# Side-chain chemistry of a minibinder against a bacterial NUDIX hydrolase

A surface made largely of loops poses a mixed chemical problem. At this site on a bacterial NUDIX hydrolase, prolines and small residues lie among exposed backbone groups and charged side chains, so a binder must fit nonpolar surfaces while accommodating polar groups that would otherwise face water.

The target sequence was: MTELTHRVAAAVYVFRDDRLLLLKRVAPPQTFAPPGGRLNINEDPVSGALREAKEECGVDVEIFGVAQTWFGVYTAGTSPILCINYLAESFRGEPQLSGEHTEYVWVSRDDLESGRIVTVDENGNGYRKESFLEAFEKYKAWKETGKR

The starting design, a 77-residue helical minibinder, was: SEIEELLKKTEELMEKLEVLLEEAKEEGDKELYKAVAFMLEVGDFIAESLRNGKEGKYLVDLFNDIKEAYEDIKARR

The predicted pose of the binder on its target:
Amino acid sequence: MTELTHRVAAAVYVFRDDRLLLLKRVAPPQTFAPPGGRLNINEDPVSGALREAKEECGVDVEIFGVAQTWFGVYTAGTSPILCINYLAESFRGEPQLSGEHTEYVWVSRDDLESGRIVTVDENGNGYRKESFLEAFEKYKAWKETGKR
Amino acid sequence: SEIEELLKKTEELMEKLEVLLEEAKEEGDKELYKAVAFMLEVGDFIAESLRNGKEGKYLVDLFNDIKEAYEDIKARR
């Protein structure tokens, strides 16, 4: 076996007007997820997050922090993946989806708490809503401190 | 063509995944079964997309994702 490292992904929680951008995946799980994907070889995670946002939905974003990292197994028996989930703002421009997503929504905190927006399928594939709620809390705290 | 080649590779991988699915079922490994069933869903999506004449980097990336997952599983067994 050659030298191996963990697979790494970056995603970005994009906020605009107190709403979070989620994209509905074309491929399974066909649930709503933040823009994101695996990093290229030698790609800085911030650069990867910005690239994925531009590729998947055409938005320019300004990253202001990290919501959380996630380390886990997507499928039984595979190696775990590290995902870095960034916090960002976007100020203008309507999202322009690639062929990887069928629709987008700007969701409120209440939309997520109600369960109206499906982010995980019946088998647990996808993003848990608790991750998004944590991002909303950090976004609120960041705005309240007046940081940058 | 590149579409026909990827479709053939996808179908071959799905045959291997079906064998692995049956192994997981026989062993009572519920987590492996769910994982492989999900990989088969992705494979079906890839194959159907290619049969409908769709192409693009995203289909290649999806294929590589499930291929890598399959290889990881086989390496541990």
């Amino acid at each position: 076996m050659t030298e191996l490292t963990h697979r790494v992904a970056a995603a970005v929680y994009v906020f605009r007007d107190d709403r979070l951008l989620l994209l509905k995946r074309v491929a399974p799980p066909q649930t709503f997820a933040p823009p994101g994907g695996r990093l290229n070889i030698n790609e800085d995670p911030v650069s990867g997050a910005l690239r994925e946002a531009k590729e998947e939905c055409g938005v320019d974003v300004e990253i202001f922090g990290v919501a959380q990292t996630w380390f886990g197994v997507y499928t039984a028996g595979t190696s775990p993946i590290l995902c870095i989930n960034y916090l960002a703002e976007s100020f203008r421009g309507e999202p322009q989806l690639s062929g990887e997503h069928t629709e987008y929504v700007w969701v409120s905190r209440d939309d997520l708490e109600s369960g109206r927006i499906v982010t995980v399928d019946e088998n647990g594939n996808g993003y848990r809503k608790e991750s998004f709620l944590e991002a909303f809390e950090k976004y609120k705290a960041w705005k309240e401190t007046g940081k940058r | 063509s590149e579409i026909e080649e990827l479709l053939k590779k996808t179908e071959e991988l799905m045959e291997k995944l079906e064998v692995l699915l049956e192994e997981a079922k026989e062993e009572g490994d519920k987590e492996l079964y769910k994982a492989v069933a999900f990989m088969l869903e992705v494979g079906d999506f890839i194959a159907e997309s290619l049969r409908n004449g769709k192409e693009g980097k995203y289909l290649v990336d999806l294929f590589n994702d499930i291929k890598e997952a399959y290889e990881d599983i086989k390496a541990r067994r």

All judgements of binding rested on predicted interfaces, so structures and outcomes alike were computed, not measured. Each variant was made from and compared with the baseline, the best design up to that point.

## The faces of helices 2 and 3

The first variant combined F to L at position 45 with E to Q at position 68. The binder's F45, on helix 2, had rested against target V26, A27 and P28, while its E68, on helix 3, had formed a salt bridge with target R7. When modelled, the pair appeared to impair binding severely, and the binder could not be placed reliably. Losing either the aromatic ring or the charge could have been responsible.

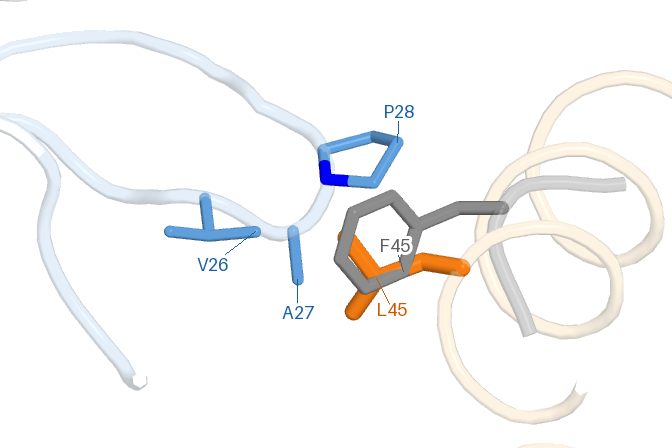
F to L at position 45 beside target V26, A27 and P28, with the old side chain gray, the new one orange and target residues blue. These views use one predicted model apiece and draw its polar contacts as dashes; the text goes by what most predictions agree on, which may be fewer bonds.

Next, F to W at position 38 was paired with R to D at position 76. On helix 2, F38 had contacted target P28, P29 and N125; on helix 3, R76 had hydrogen-bonded to the backbone of target G77. The resulting binder was predicted to grip about as firmly as the baseline and was not kept. Both new residues only grazed the target, but binder D72 gained a hydrogen bond to the backbone of target S79, perhaps compensating.

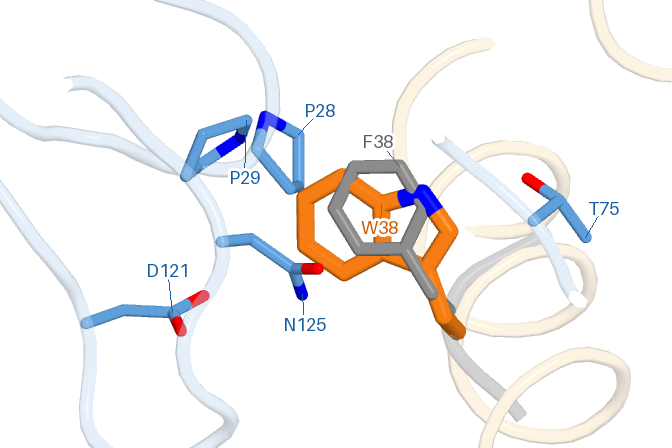
F to W at position 38, with target P28, P29, T75 and N125.

The replacement of Y to L at position 58 altered a helix 3 residue that lay against target E100. According to the prediction, this variant probably bound more strongly, and it became the baseline. The leucine met the same glutamate, so the contacts did not explain the gain, although a smaller side chain may have fitted there more easily.

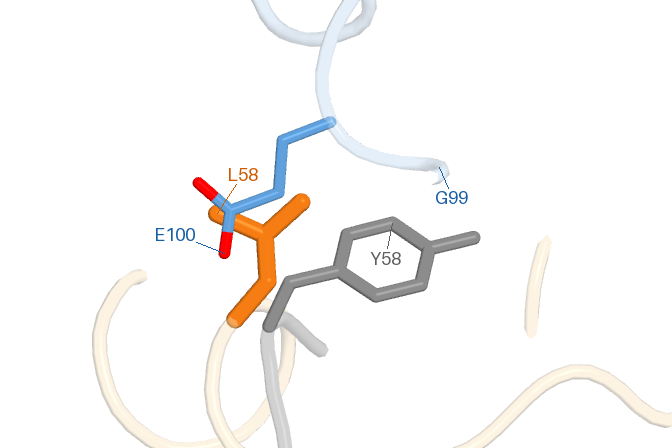
Y to L at position 58, with target G99 and E100.

On helix 2, K to H at position 34 accompanied F to I at position 45. The lysine had only brushed target N123, whereas the phenylalanine had covered target V26, A27 and P28. The central finding was a greatly weakened predicted interaction, with no dependable arrangement of the complex. Branched isoleucine may have been a poor substitute for a flat ring, though the histidine's effect could not be separated.

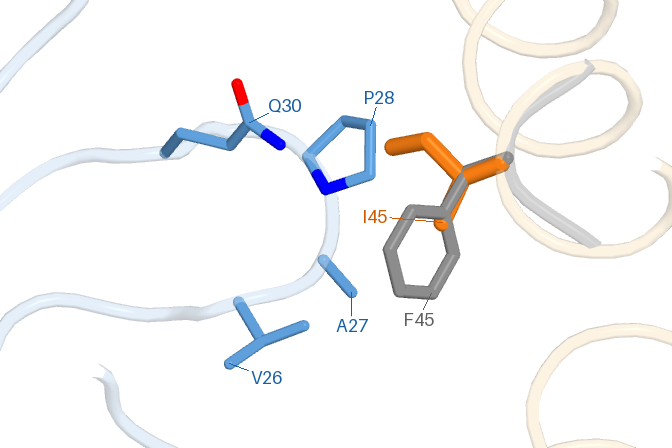
F to I at position 45, laid onto the earlier design's pose, with target V26, A27, P28 and Q30.

Another variant carried F to Y at position 38 and E to R at position 68, changing the ring against target P28, P29 and N125 and the acid paired with target R7. In the model, this appeared to impair binding. The binder shifted: the tyrosine met target P28, T75, A76 and N125, and the arginine merely skimmed target L4. Binder D65 now paired with target R7, binder L62 left target A27, and binder D72 exchanged contact with target T78 for a hydrogen bond to target S79. Repulsion between arginines, or the added hydroxyl, may have driven the movement.

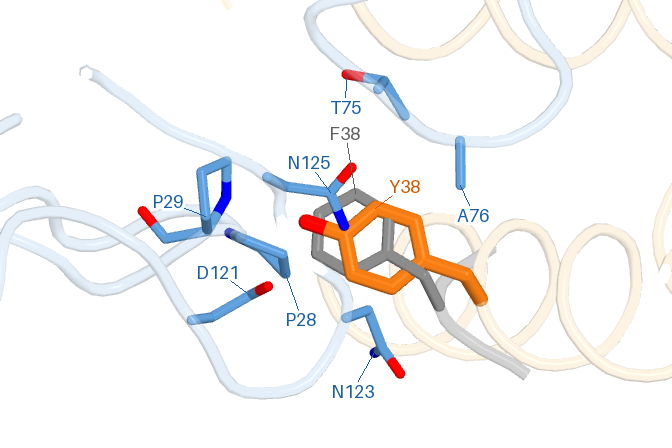
F to Y at position 38, with target P28, P29, T75, A76 and N125.

## The proline loop and the threonine-glycine loop

F to H at position 45 was then combined with A to L at position 69. The phenylalanine had lain across target V26 to P28, and the alanine, on helix 3, had lightly touched target T75 and T78. This yielded a binder expected to grip far less firmly, whose position on the target was uncertain. Histidine may have been too polar for its patch, or leucine too large for its space.

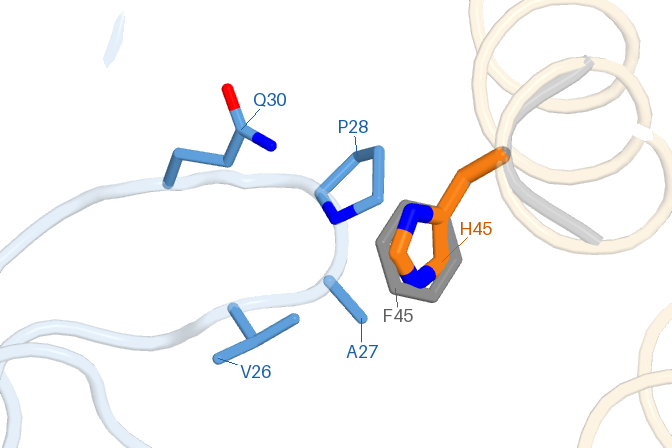
F to H at position 45, laid onto the earlier design's pose, with target V26, A27, P28 and Q30.

A to Y at position 35 and I to Q at position 73 replaced residues on helices 2 and 3 that had contacted target A76 and G77, respectively. The modelled variant probably bound much less strongly. No credible placement emerged; tyrosine could have crowded the loop, while glutamine could have removed useful nonpolar surface.

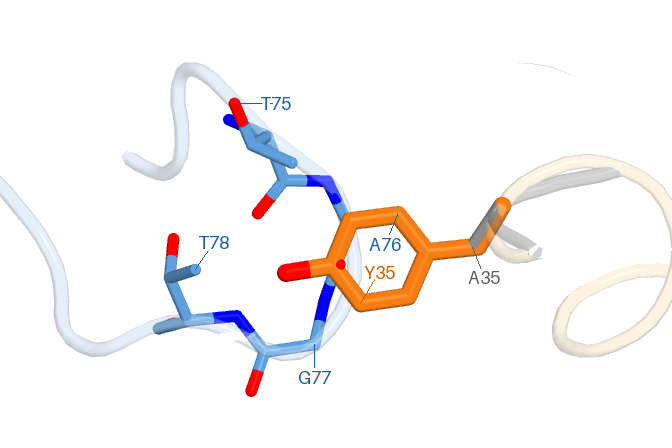
A to Y at position 35, laid onto the earlier design's pose, with target T75, A76, G77 and T78.

E to I at position 41 concerned a helix 2 glutamate that touched target P28 and sat near the like charge of target D121. Its notable effect was to weaken the predicted interaction sharply. Isoleucine still touched the proline and carried no repelling charge, so the contacts left the loss unexplained.

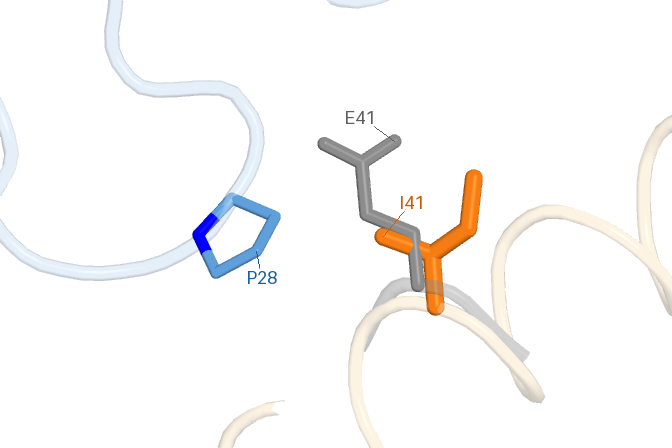
E to I at position 41, with target P28.

On helix 3, D to E at position 65 came with D to T at position 72. The former aspartate had made a salt bridge with R38 on a target strand, and the latter had leaned on target T78. As modelled, binding appeared essentially unaffected, and the baseline stood. Threonine preserved its contact, but the longer glutamate found no lasting partner, suggesting that this salt bridge was dispensable.

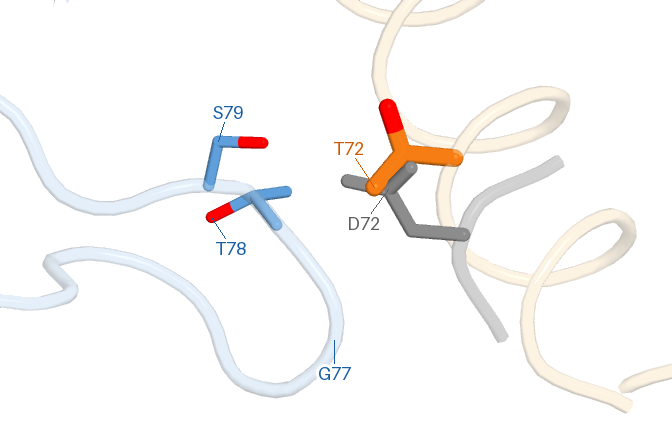
D to T at position 72, with target G77, T78 and S79.

V to Y at position 42 enlarged a helix 2 residue that abutted target P28. It produced a binder computed to hold the target far less firmly, with no trustworthy bound arrangement. Lying between the binder's F38 and F45, this position probably lacked room for another ring.

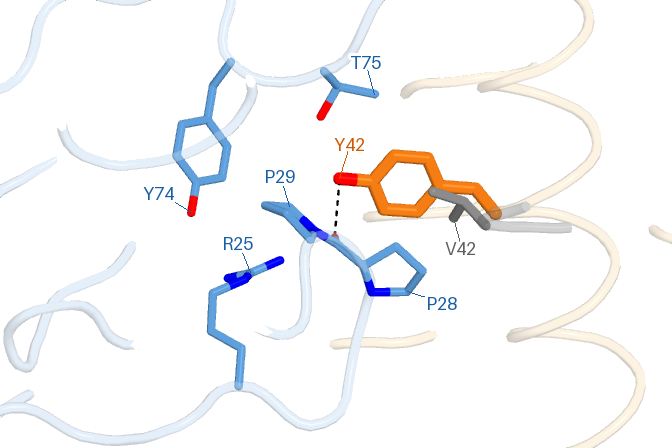
V to Y at position 42, with target R25, P28, P29, Y74 and T75.

F to L at position 45 recurred alongside L to R at position 58, altering the contacts with target V26 to P28 and target E100, respectively. This variant was predicted to bind much less strongly. Its placement was too uncertain to show whether arginine could pair with the glutamate. The recurring losses pointed toward position 45, although it had never been changed alone.

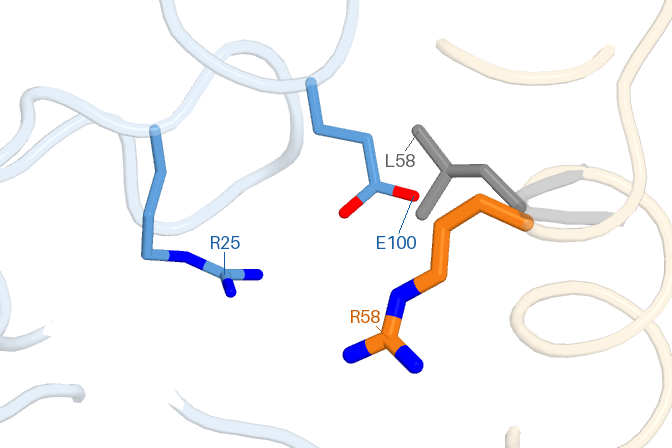
L to R at position 58, laid onto the earlier design's pose, with target R25 and E100.

F to W at position 45 was joined by D to E at position 72, where the old residues had met target V26 to P28 and target T78, respectively. The main result was a stronger computed interaction, and both replacements entered the baseline. Tryptophan covered the same patch, although binder V42 lost contact with target P28. The glutamate still touched target T78 and added a salt bridge to target R7 and a hydrogen bond to the backbone of target S79. A broader ring, a longer acidic arm, or both could have accounted for the gain.

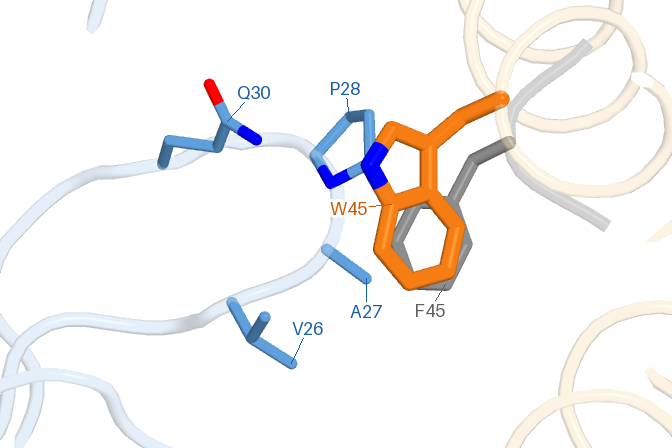
F to W at position 45, with target V26, A27, P28 and Q30.

A to G at position 35 was tested with R to H at position 76. In the baseline, the alanine had touched target A76 and the arginine had hydrogen-bonded to target S79. The modelled pair appeared to enhance binding and was carried forward. Glycine only grazed target T75, histidine hydrogen-bonded to the backbone of target G77, and binder L32 reached target A76. Smaller side chains may have let this loop settle more comfortably against the helices.

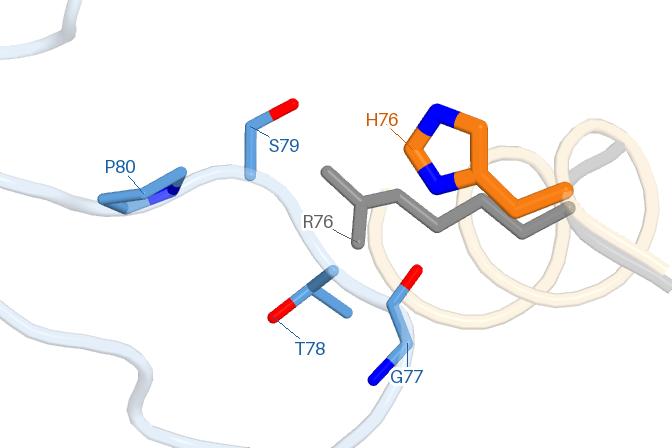
R to H at position 76, with target G77, T78, S79 and P80.

E to I at position 41 was repeated on this baseline, where the glutamate still lay against target P28 and near target D121. It gave a binder predicted to grip less firmly. The proline contact again survived, so the cause remained unclear; the position may have favored a polar tip able to face water.

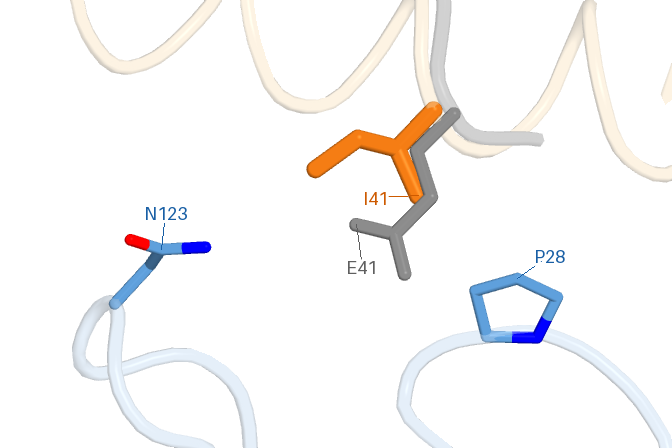
E to I at position 41, with target P28 and N123.

## The target's arginines and the interface rim

E to Q at position 68, now alone, neutralized a residue that had bridged to target R7 and R38. By prediction, the variant probably bound about as strongly, and it was not adopted. Glutamine made no persistent contact, and binder L32 left target A76. Binder E72 may have sufficed as a partner for target R7. This tolerance further implicated position 45 in the first variant, although the baselines differed.

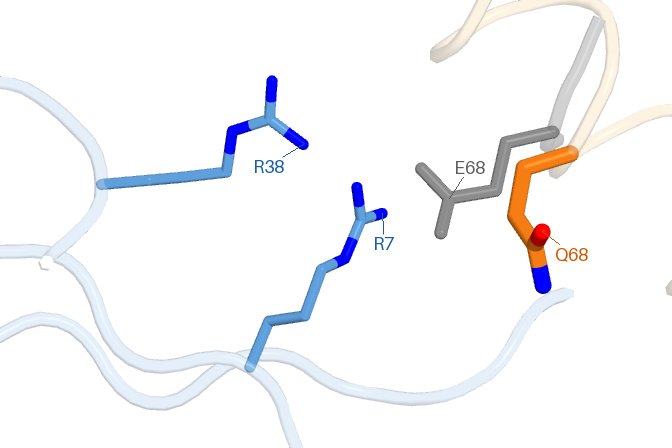
E to Q at position 68, with target R7 and R38.

L to N at position 62 changed a helix 3 residue in marginal contact with target A27. What mattered here was that the predicted interaction strengthened, making this the baseline. Asparagine's own contact remained marginal, but binder V42 regained target P28 and binder L58 reached target V26. The benefit was plausibly indirect, with a smaller, polar residue allowing its neighbors to approach.

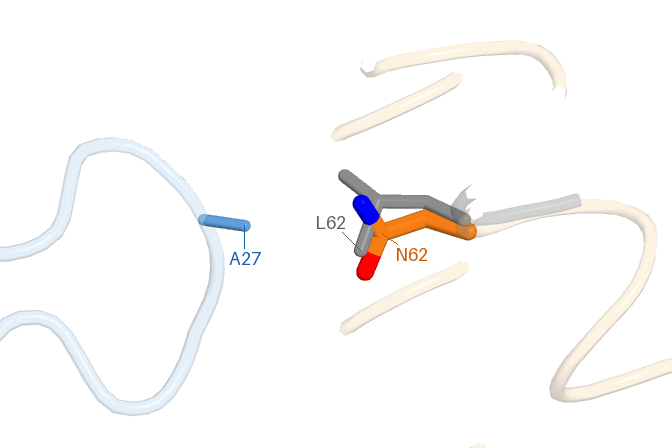
L to N at position 62, with target A27.

N to E at position 52 added charge at a helix 2 site with no consistent target contact. In the model, it appeared to leave binding largely unchanged, and it was not retained. The glutamate likewise found no partner. Binder E68 lost its bridge to target R7, again suggesting that this pairing was expendable.

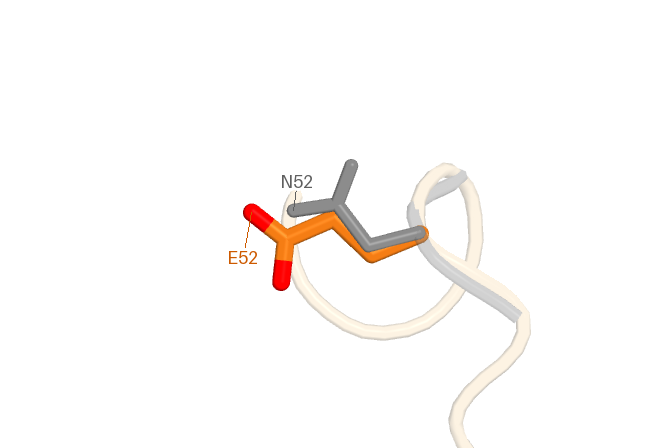
N to E at position 52, with no target residue close enough to be drawn.

E to D at position 31 shortened a helix 2 side chain that had just reached target A76. This yielded a binder expected to grip about as firmly, and the baseline remained. Aspartate kept the same charge and the same faint contact, which probably explained the indifference.

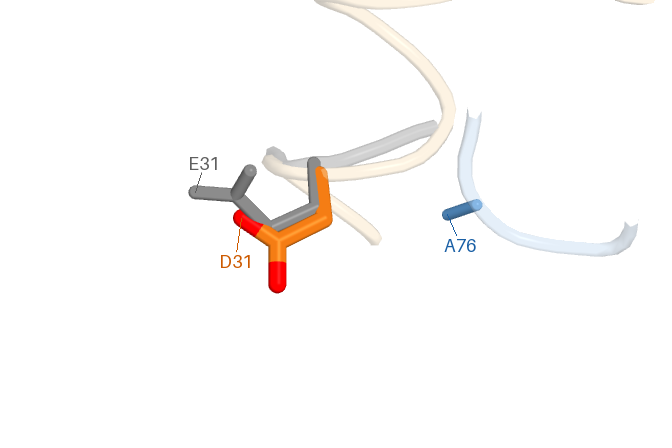
E to D at position 31, with target A76.

## The interface as a whole

The best design, predicted to bind far better than the start, carried A to G at position 35, F to W at 45, Y to L at 58, L to N at 62, D to E at 72 and R to H at 76.

Its sequence was: SEIEELLKKTEELMEKLEVLLEEAKEEGDKELYKGVAFMLEVGDWIAESLRNGKEGKLLVDNFNDIKEAYEEIKAHR

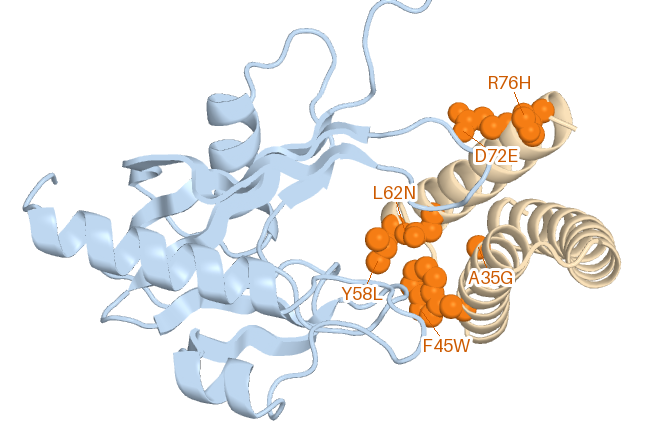
The final complex, with the target pale blue, the binder pale orange and side chains that differ from the start shown as orange spheres.

The predictions favored a binder that surrounded the target's proline loop with a large aromatic residue at position 45, phenylalanine at 38, compact valine at 42 and glutamate at 41. On helix 3, they favored leucine at 58 against target V26 and E100, and a small polar residue at 62. Binder E72 linked target R7 to target T78 and S79, while binder I73 covered target G77 and T78. The binder's W45, E72, G35 and H76 were supported only as members of pairs, and the salt bridges from its D65 and E68 appeared individually dispensable.

The changes the predictions most clearly disfavored were tyrosine at binder position 42 and isoleucine at 41. Paired replacements also argued, less directly, against aliphatic residues or histidine at 45, added bulk at 35 or 69, and a positive charge at 68.